The target is a bacterial toxin of the RelE/StbE family, the toxic partner in a toxin–antitoxin addiction module. The site lies along one face of a helix, where hydrophobic and basic side chains mix, and extends to a proline-containing stretch that follows it.

Target sequence: MIKSFADSETEKIWKGYKSSKLPPEIHKRAFAKLLIINSAEKEDDLRIPPGNKFEHLLGDLKDYYSIRINNQWRIQFKFLNNEAYEVQIVDYH

The binder is a nanobody of 118 residues, and it starts as: QVQLVESGGGLVQPGGSLRLSCVDSRSSFEYSIHNWYRQAPGKERELVAALEPFDFTDYADSVKGRFTISRDNAKNTVYLQMRDLKPEDTAVYYCNLLDLVGRGENPWGQGTQVTVSS

Folding the sequences together gives this model.
């Protein structure tokens, strides 16, 4: 389950509000991916579907994971004890 | 108990087409990931196609351009349209879903056999 967000724009998407800072064309897919994160009970659940490109991040973000929204956008989060924290939609350009 | 029922399999020649159906009566049908898997004899079950909420799709590389997943929400049915079938597509095909809103088991159905041979 999602327990916290790292920014207000991601939280707006989760709550069903529009974001003026995030492209409107990603809102539906971002919400679908947030549903996947919220429903996950273990890391392997995040590998389905494979288009998630689920990965463990490196460097300063080594405590974080990501899944893909599209070629440009990802959702970054911590995943600990079957819960998601600091969930954030990020520009991977 | 929830039962997914696959149908539409059969024997077909290489280059042929089949459309598989999967009926799912769950109330959260629209907010689920619907998957088609296949399992050939002696091999592991592999994901073939996935349909996300809002009709976003994901396909295994081996079937891209040949298979199309879709759904009809009014009929609670997910389809796998298979074209340009090859002998390596021979397998039992299973549908499965992940309910993203509700909780519960997602059991495997009996599957439907697809056999591609000349």
């Amino acid at each position: 389950m999602i327990k916290s967000f790292a920014d207000s724009e991601t939280e707006k998407i989760w709550k069903g509000y529009k974001s003026s800072k995030l492209p409107p064309e990603i809102h539906k897919r971002a919400f679908a991916k947030l549903l996947i994160i919220n429903s996950a009970e273990k890391e392997d659940d995040l590998r389905i579907p494979p288009g998630n490109k689920f990965e463990h991040l490196l460097g300063d973000l080594k405590d974080y994971y990501s899944i893909r929204i599209n070629n440009q956008w990802r959702i970054q989060f911590k995943f600990l004890n079957n819960e998601a924290y600091e969930v954030q939609i990020v520009d991977y350009h | 108990q929830v039962q997914l029922v696959e149908s539409g399999g059969g024997l077909v020649q290489p280059g042929g087409s089949l459309r598989l159906s999967c009926v799912d009566s769950r109330s959260s049908f629209e907010y689920s990931i619907h998957n088609w898997y296949r399992q050939a004899p002696g091999k592991e079950r592999e994901l073939v196609a996935a349909l996300e909420p809002f009709d976003f799709t994901d396909y295994a590389d081996s079937v891209k351009g040949r298979f199309t997943i879709s759904r009809d929400n009014a009929k609670n049915t997910v389809y796998l349209q298979m074209r340009d079938l090859k002998p390596e597509d021979t397998a039992v095909y299973y549908c499965n879903l992940l309910d993203l809103v509700g909780r519960g088991e997602n059991p495997w159905g009996q599957g439907t056999q697809v056999t591609v041979s000349s």

Residues are numbered sequentially along each chain, not by an antibody scheme. None of these binders has been made or tested, and every structure and binding effect here is a prediction.

At the start, the binder's Tyr31 and Ile33 (CDR1) and Leu100 (CDR3) cover the target's Leu35 and Ile36. In CDR2, Pro53, Phe54 and Phe56 lie over the earlier part of that helix, Glu52 forms salt bridges with target Arg29 and Lys33, and Asp58 meets target Pro49, Pro50 and Gly51. Framework Leu47 also rests on Pro50. Each trial makes its swaps in the binder and is compared with the incumbent, the best design so far.

Trial 1 combines Asp58Ser in CDR2 with Gly102Arg in CDR3, and the calculation rates the pair level with the incumbent. Like the aspartate, Ser58 hydrogen-bonds to the backbone of target Gly51 and touches Pro50, though it gives up Pro49. Position 102 has no lasting contact as either glycine or arginine. Binder Tyr31 picks up target Phe31 and binder Leu47 picks up target Ile48, without a net benefit. The starting design remains the incumbent.

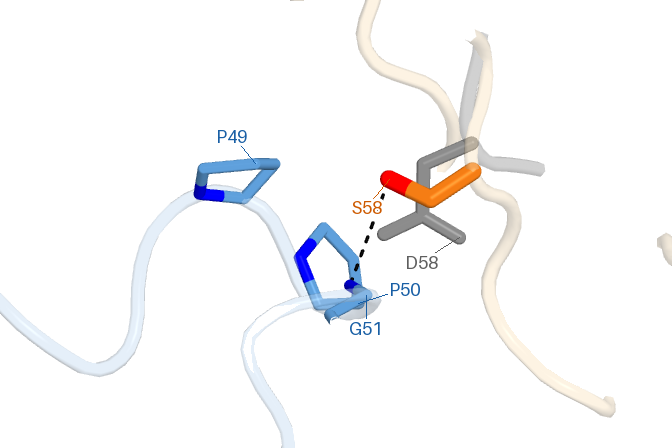
Asp58Ser beside target Pro49, Pro50 and Gly51, with the old side chain in gray, the new one in orange and target residues in blue. Dashes in these pictures mark polar contacts in a single prediction; the text counts only contacts that most of the models share.

Trial 2, Leu98Ile with Leu100Tyr in CDR3, is a predicted loss. Leu100 lies against target Leu35 and Ile36, whereas the tyrosine trades Ile36 for Phe31. Position 98 shifts from grazing target Ile48 to grazing Leu35 and Ser39. Binder Leu47 moves from Pro50 to Ile48, and binder Glu52 leaves Pro49. The bulkier ring may be displacing the binder, but this trial cannot separate the swaps.

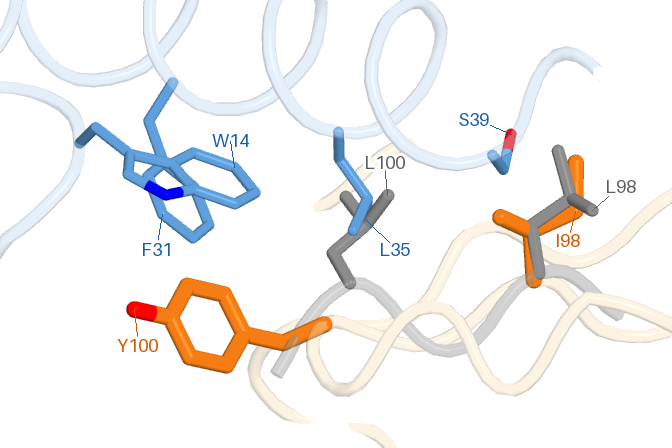
Leu100Tyr and Leu98Ile, with the old binder laid onto the new pose, near target Trp14, Phe31, Leu35 and Ser39.

Trial 3 tries Asp58Ser alone and gives essentially no predicted change. Serine again keeps the Gly51 hydrogen bond and the Pro50 contact while releasing Pro49, which binder Ile33 now touches. The extra contacts of Tyr31 and Leu47 reappear. In this background a small polar residue seems able to stand in for the charged one, but it earns no place in the incumbent.

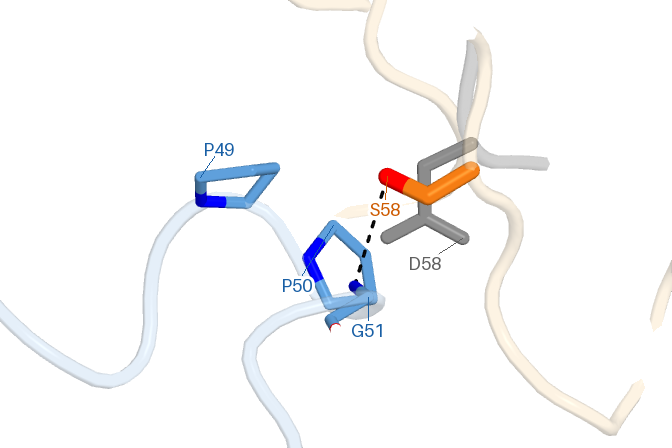
Asp58Ser with target Pro49, Pro50 and Gly51.

Trial 4 pairs Thr57Ala in CDR2 with Leu100Phe, and the calculation strongly disfavors it. In the incumbent, Thr57 only brushes target Arg29, while Leu100 sits on Leu35 and Ile36. The variant cannot be placed reliably on the target, so its contacts are unknown. A rigid ring may fit poorly at 100, although removing the threonine could also matter.

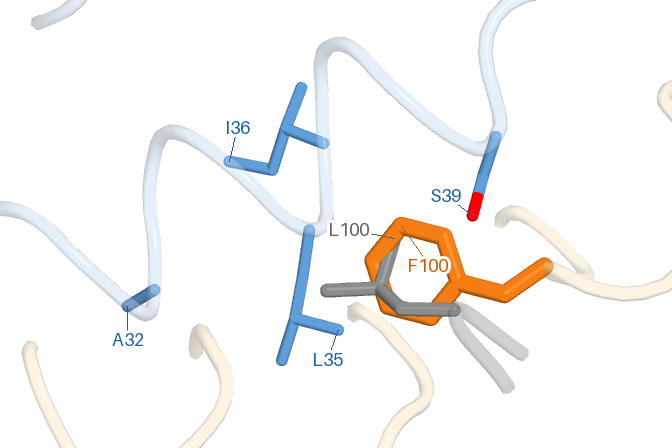
Leu100Phe near target Ala32, Leu35, Ile36 and Ser39.

In trial 5, Asp58Pro brings a large predicted loss. No dependable binding arrangement emerges to replace the aspartate's contacts with target Pro49, Pro50 and Gly51. Proline has neither a polar side chain nor a backbone NH, and it restricts the chain's shape, any of which could upset the hydrogen bond to Gly51.

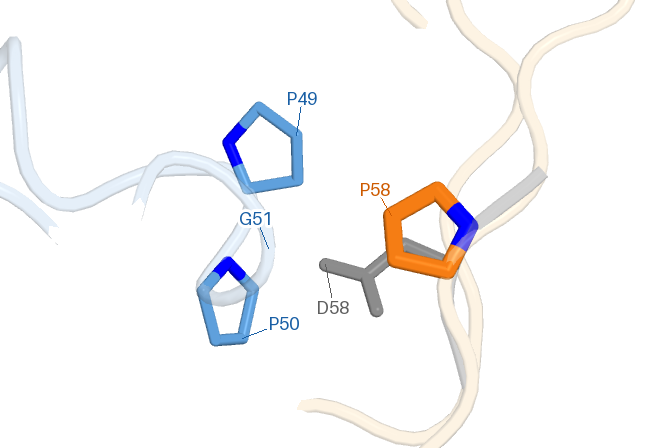
Asp58Pro, laid onto the earlier design's pose, beside target Pro49, Pro50 and Gly51.

Trial 6, Phe54Ser in CDR2, is strongly disfavored by the calculation. The phenylalanine ring spans target Lys28, Phe31 and Ala32, and without it the binder's position becomes uncertain. A lysine stem, an aromatic ring and a methyl group make a largely nonpolar surface, which a small hydroxyl side chain probably cannot cover.

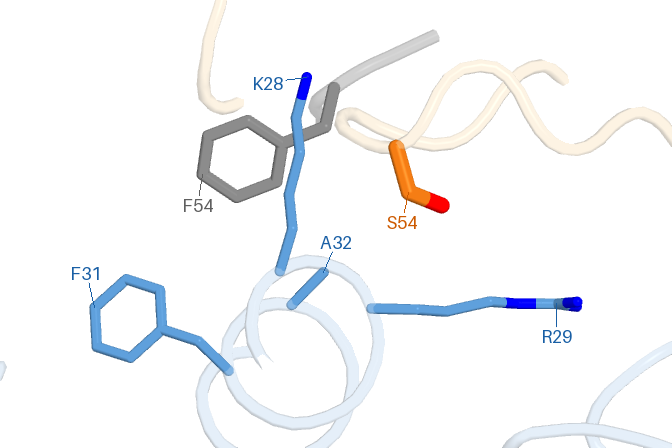
Phe54Ser near target Lys28, Arg29, Phe31 and Ala32.

Trial 7 makes Ile33Asn in CDR1, for a predicted loss. Binder Ile33 rests against target Ile36, a meeting of branched hydrocarbon side chains. The variant yields no trustworthy pose, but a likely reason is that Ile36 offers the polar amide nothing to hydrogen-bond with.

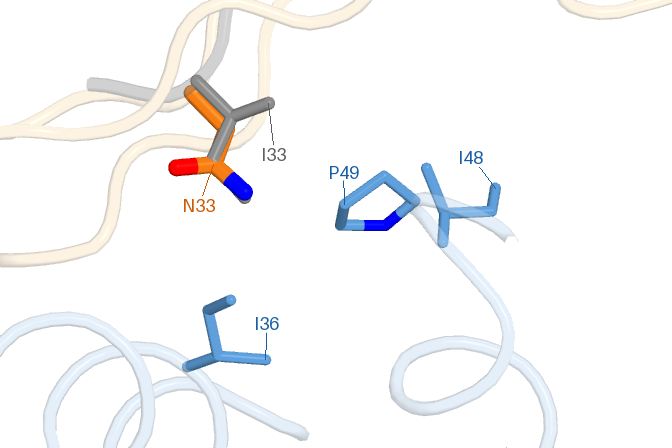
Ile33Asn near target Ile36, Ile48 and Pro49.

With Leu100Met, trial 8 registers a large predicted loss. The contacts with target Leu35 and Ile36 give way to an uncertain placement of the whole binder. Methionine is hydrophobic and close to leucine in size, but it is unbranched and more flexible. This suggests that the position is sensitive to shape as well as to polarity.

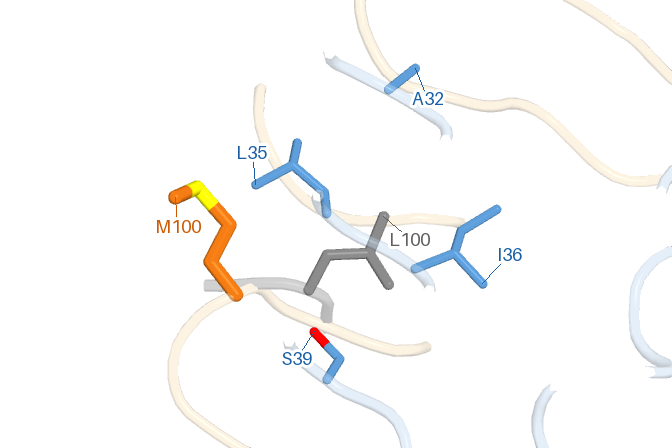
Leu100Met near target Ala32, Leu35, Ile36 and Ser39.

Trial 9 introduces Asp58Val, which the calculation disfavors heavily. Again no reliable complex is found. Valine might seem a good neighbor for target Pro49 and Pro50, but its side chain cannot hydrogen-bond. Since serine is tolerated and both nonpolar replacements fare badly, a polar group facing the Gly51 backbone appears to matter.

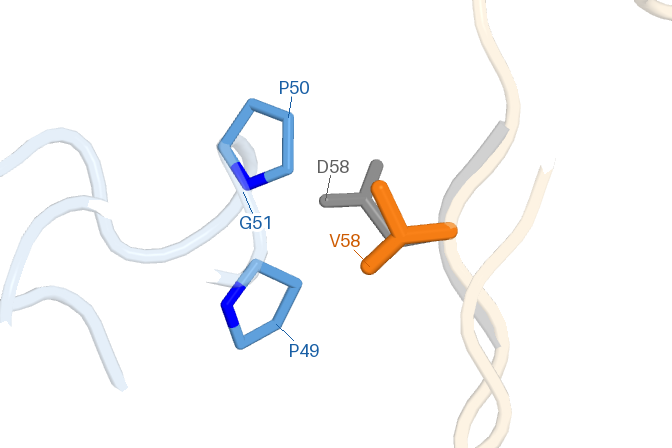
Asp58Val, laid onto the earlier design's pose, beside target Pro49, Pro50 and Gly51.

Trial 10 takes Leu98Ile alone, and it is favored by the calculation. Where leucine only skims target Ile48, isoleucine settles against it. Moving the branch nearer the backbone apparently improves this hydrophobic fit. The result also points to Leu100Tyr as the source of the loss in trial 2. The Ile98 design becomes the incumbent.

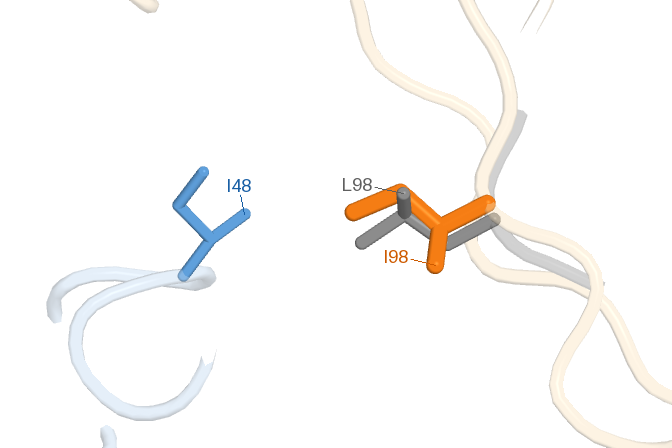
Leu98Ile beside target Ile48.

Trial 11 makes the same exchange further along CDR3, Leu100Ile, and the result is a large predicted loss. Leucine's contacts with target Leu35 and Ile36 have no readable counterpart, because the variant's pose is unreliable. The isomers have the same volume, so leucine's forked tip, or the loop conformation it allows, is probably what suits this spot.

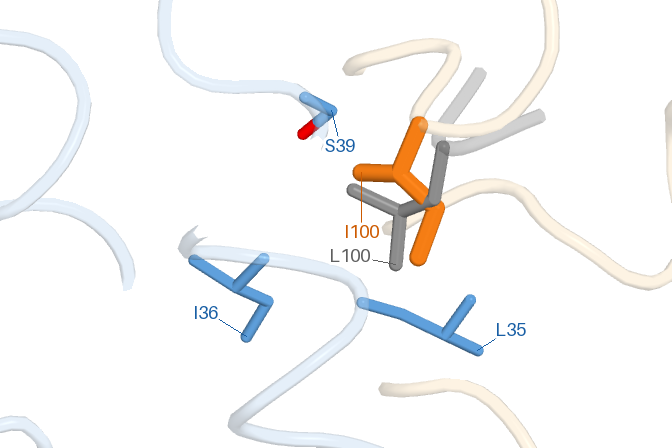
Leu100Ile near target Leu35, Ile36 and Ser39.

In trial 12 the swap is Phe54Asn, and the calculation comes out strongly against it. The amide hydrogen-bonds to the backbone of target Lys28, but the ring's coverage of Lys28, Phe31 and Ala32 is gone. Binder Tyr31 also loses target Leu35, binder Ala50 loses Pro49, and Glu52 loses its salt bridge to Arg29, while Leu100 gains Ser39. The new hydrogen bond seems poor compensation for a ring that may steady the surrounding interface.

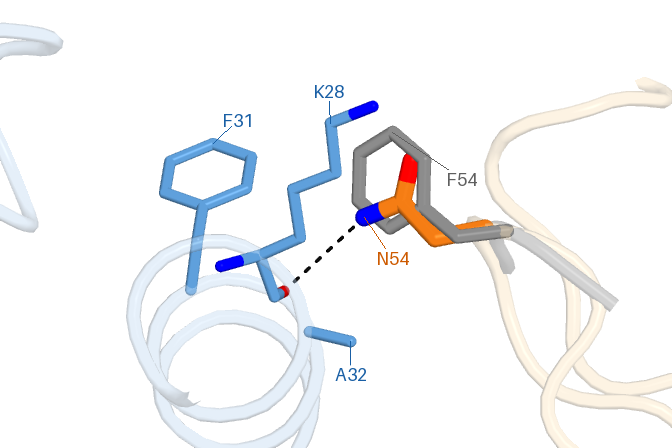
Phe54Asn with target Lys28, Phe31 and Ala32.

Trial 13, Asp99Asn in CDR3, gives a predicted gain. Neither residue is in steady contact with the target, so direct contacts do not explain it. Elsewhere, binder Tyr31 gains target Phe31 and binder Pro53 regains target Ala32. Removing the negative charge while keeping the shape may change how the loop sits. Asn99 joins Ile98 in the incumbent.

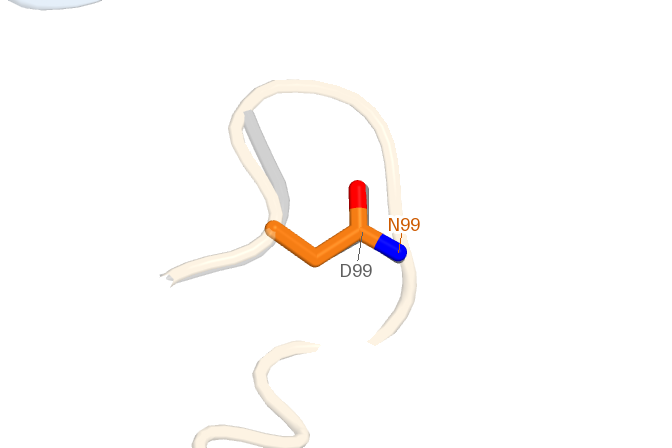
Asp99Asn, with no target residue close enough to be drawn.

Trial 14 repeats Asp58Ser on this incumbent, where it is disfavored by the calculation. Asp58 now leans on target Pro49, and serine exchanges that for Pro50 while keeping the Gly51 hydrogen bond. Binder Phe56 also loses target Lys28. These shifts may account for the cost, and they show that a swap neutral in one background need not stay neutral in another.

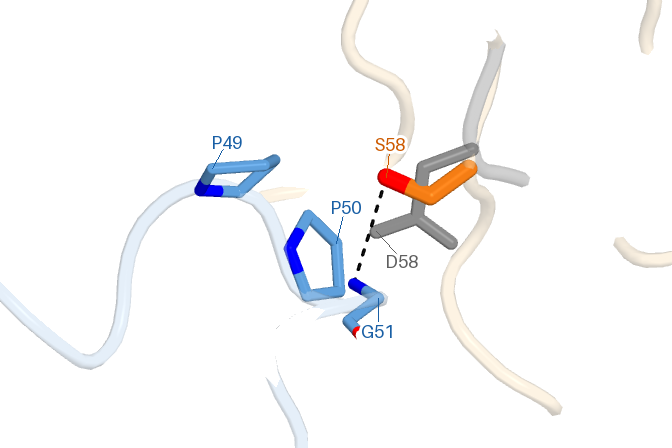
Asp58Ser in the updated background, with target Pro49, Pro50 and Gly51.

A large predicted loss follows Phe54Gly in trial 15. The ring lies on target Lys28 and Phe31, whereas glycine makes only a glancing contact with Lys28. Binder Tyr31 comes away from target Phe31 and Leu35, and Pro53 from Ala32. As with asparagine, the effect spreads to neighbors, consistent with the ring anchoring this end of the interface.

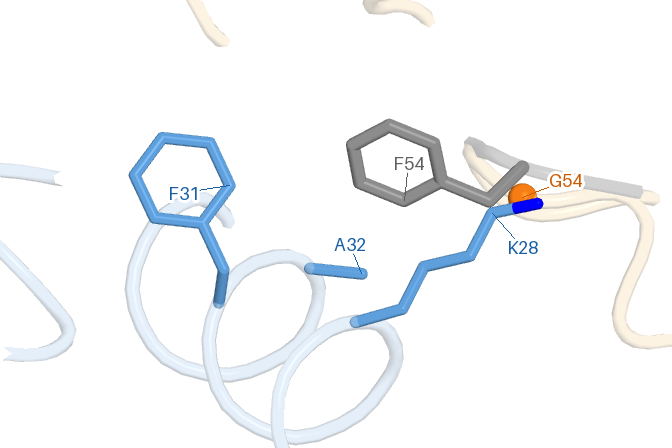
Phe54Gly with target Lys28, Phe31 and Ala32.

Trial 16 combines Gly102Asn and Asn106Ser in CDR3, and the calculation favors the pair. Asn102 just grazes target Glu41, which the glycine does not reach, and position 106 stays clear of the target. The more notable change is at binder Arg103, which now hydrogen-bonds to target Ser39 and lies against Ser39 and Glu41. The swaps may reshape the loop to present that arginine, though neither can be credited alone. Both enter the incumbent.

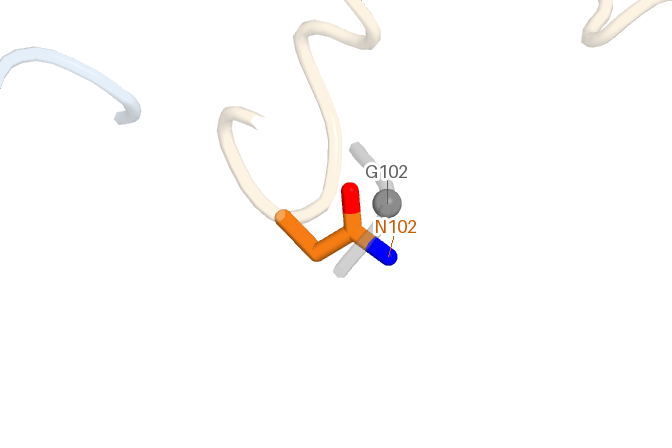
Gly102Asn, with no target residue near enough to appear.

Trial 17, Tyr31Glu in CDR1 with Asp58Glu in CDR2, produces a large predicted loss. Binder Tyr31 covers target Phe31 and Leu35, while the glutamate holds no stable contact. Glu58 keeps the aspartate's contact with Pro49 and its hydrogen bond to Gly51. The contacts suggest a cost from replacing a ring with a charge beside a hydrophobic patch, but neither swap is tried alone.

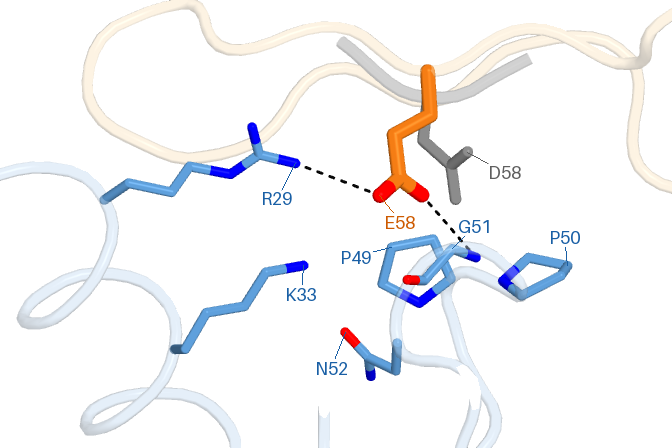
Asp58Glu with target Arg29, Lys33, Pro49, Pro50, Gly51 and Asn52.

Trial 18 makes Phe54Leu and is disfavored by the calculation. Leucine keeps the contact with target Lys28 but not with Phe31. Binder Tyr31 also loses target Phe31, and Pro53 loses Ala32. The loss is milder than with serine, asparagine or glycine, although the backgrounds differ. Hydrophobic bulk seems to do part of the job, with the ring's reach supplying the rest.

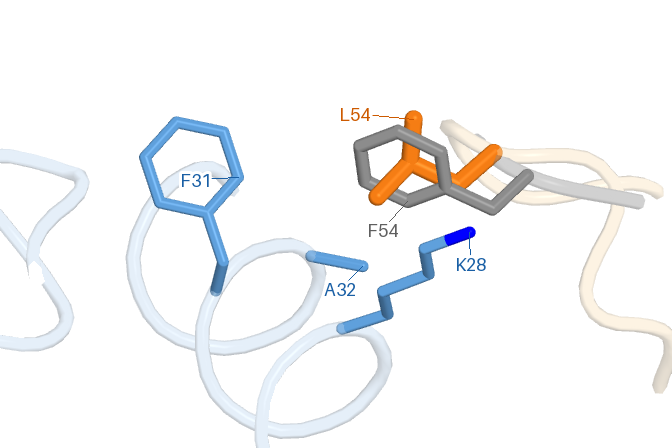
Phe54Leu with target Lys28, Phe31 and Ala32.

The best design overall is the incumbent from trial 16, which carries Leu98Ile, Asp99Asn, Gly102Asn and Asn106Ser, all in CDR3. It represents a large predicted gain over the start, and its interface is modelled with confidence. In the final model, binder Arg103 extends across target Ser39, Ala40, Glu41 and Asp45, forming a salt bridge with Asp45 and a hydrogen bond to its backbone.

Final sequence: QVQLVESGGGLVQPGGSLRLSCVDSRSSFEYSIHNWYRQAPGKERELVAALEPFDFTDYADSVKGRFTISRDNAKNTVYLQMRDLKPEDTAVYYCNLINLVNRGESPWGQGTQVTVSS

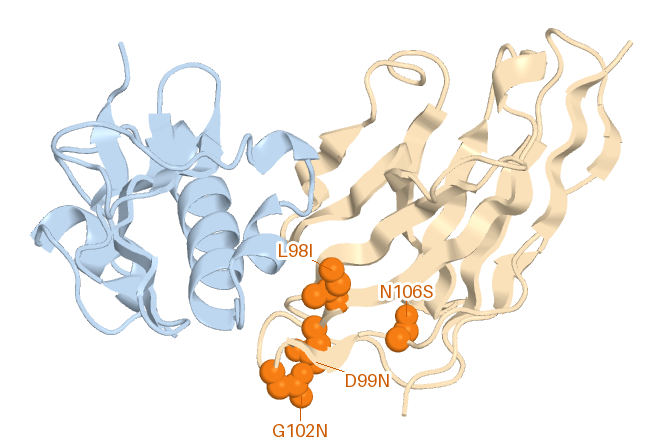
The whole final complex, with the target in pale blue, the binder in pale orange and the side chains that differ from the start as orange spheres.

For this target, the predictions favor hydrophobic side chains closely matched to the helix face. That means binder Phe54 over target Lys28 and Phe31, Ile33 on Ile36, and specifically leucine at 100 on Leu35 and Ile36. Binder Tyr31 on target Phe31 and Leu35 also looks worth keeping, on evidence from a paired swap. Polar contacts complete the modelled interface: binder Glu52 with target Arg29 and Lys33, Asp58 with the Gly51 backbone, and Arg103 with Ser39 and Asp45. The roles of Glu52 and Arg103 rest on the models alone, since neither is swapped.

Within CDR3, the predictions favor isoleucine at 98, although its Ile48 contact is not prominent in the final model, along with neutral asparagine at 99 and Asn102 together with Ser106. They disfavor smaller or polar residues at 54, asparagine at 33, proline or valine at 58, and even conservative replacements at 100. Serine at 58 is at best neutral. The predicted gains come from keeping the hydrophobic anchors and adjusting the CDR3 residues around them.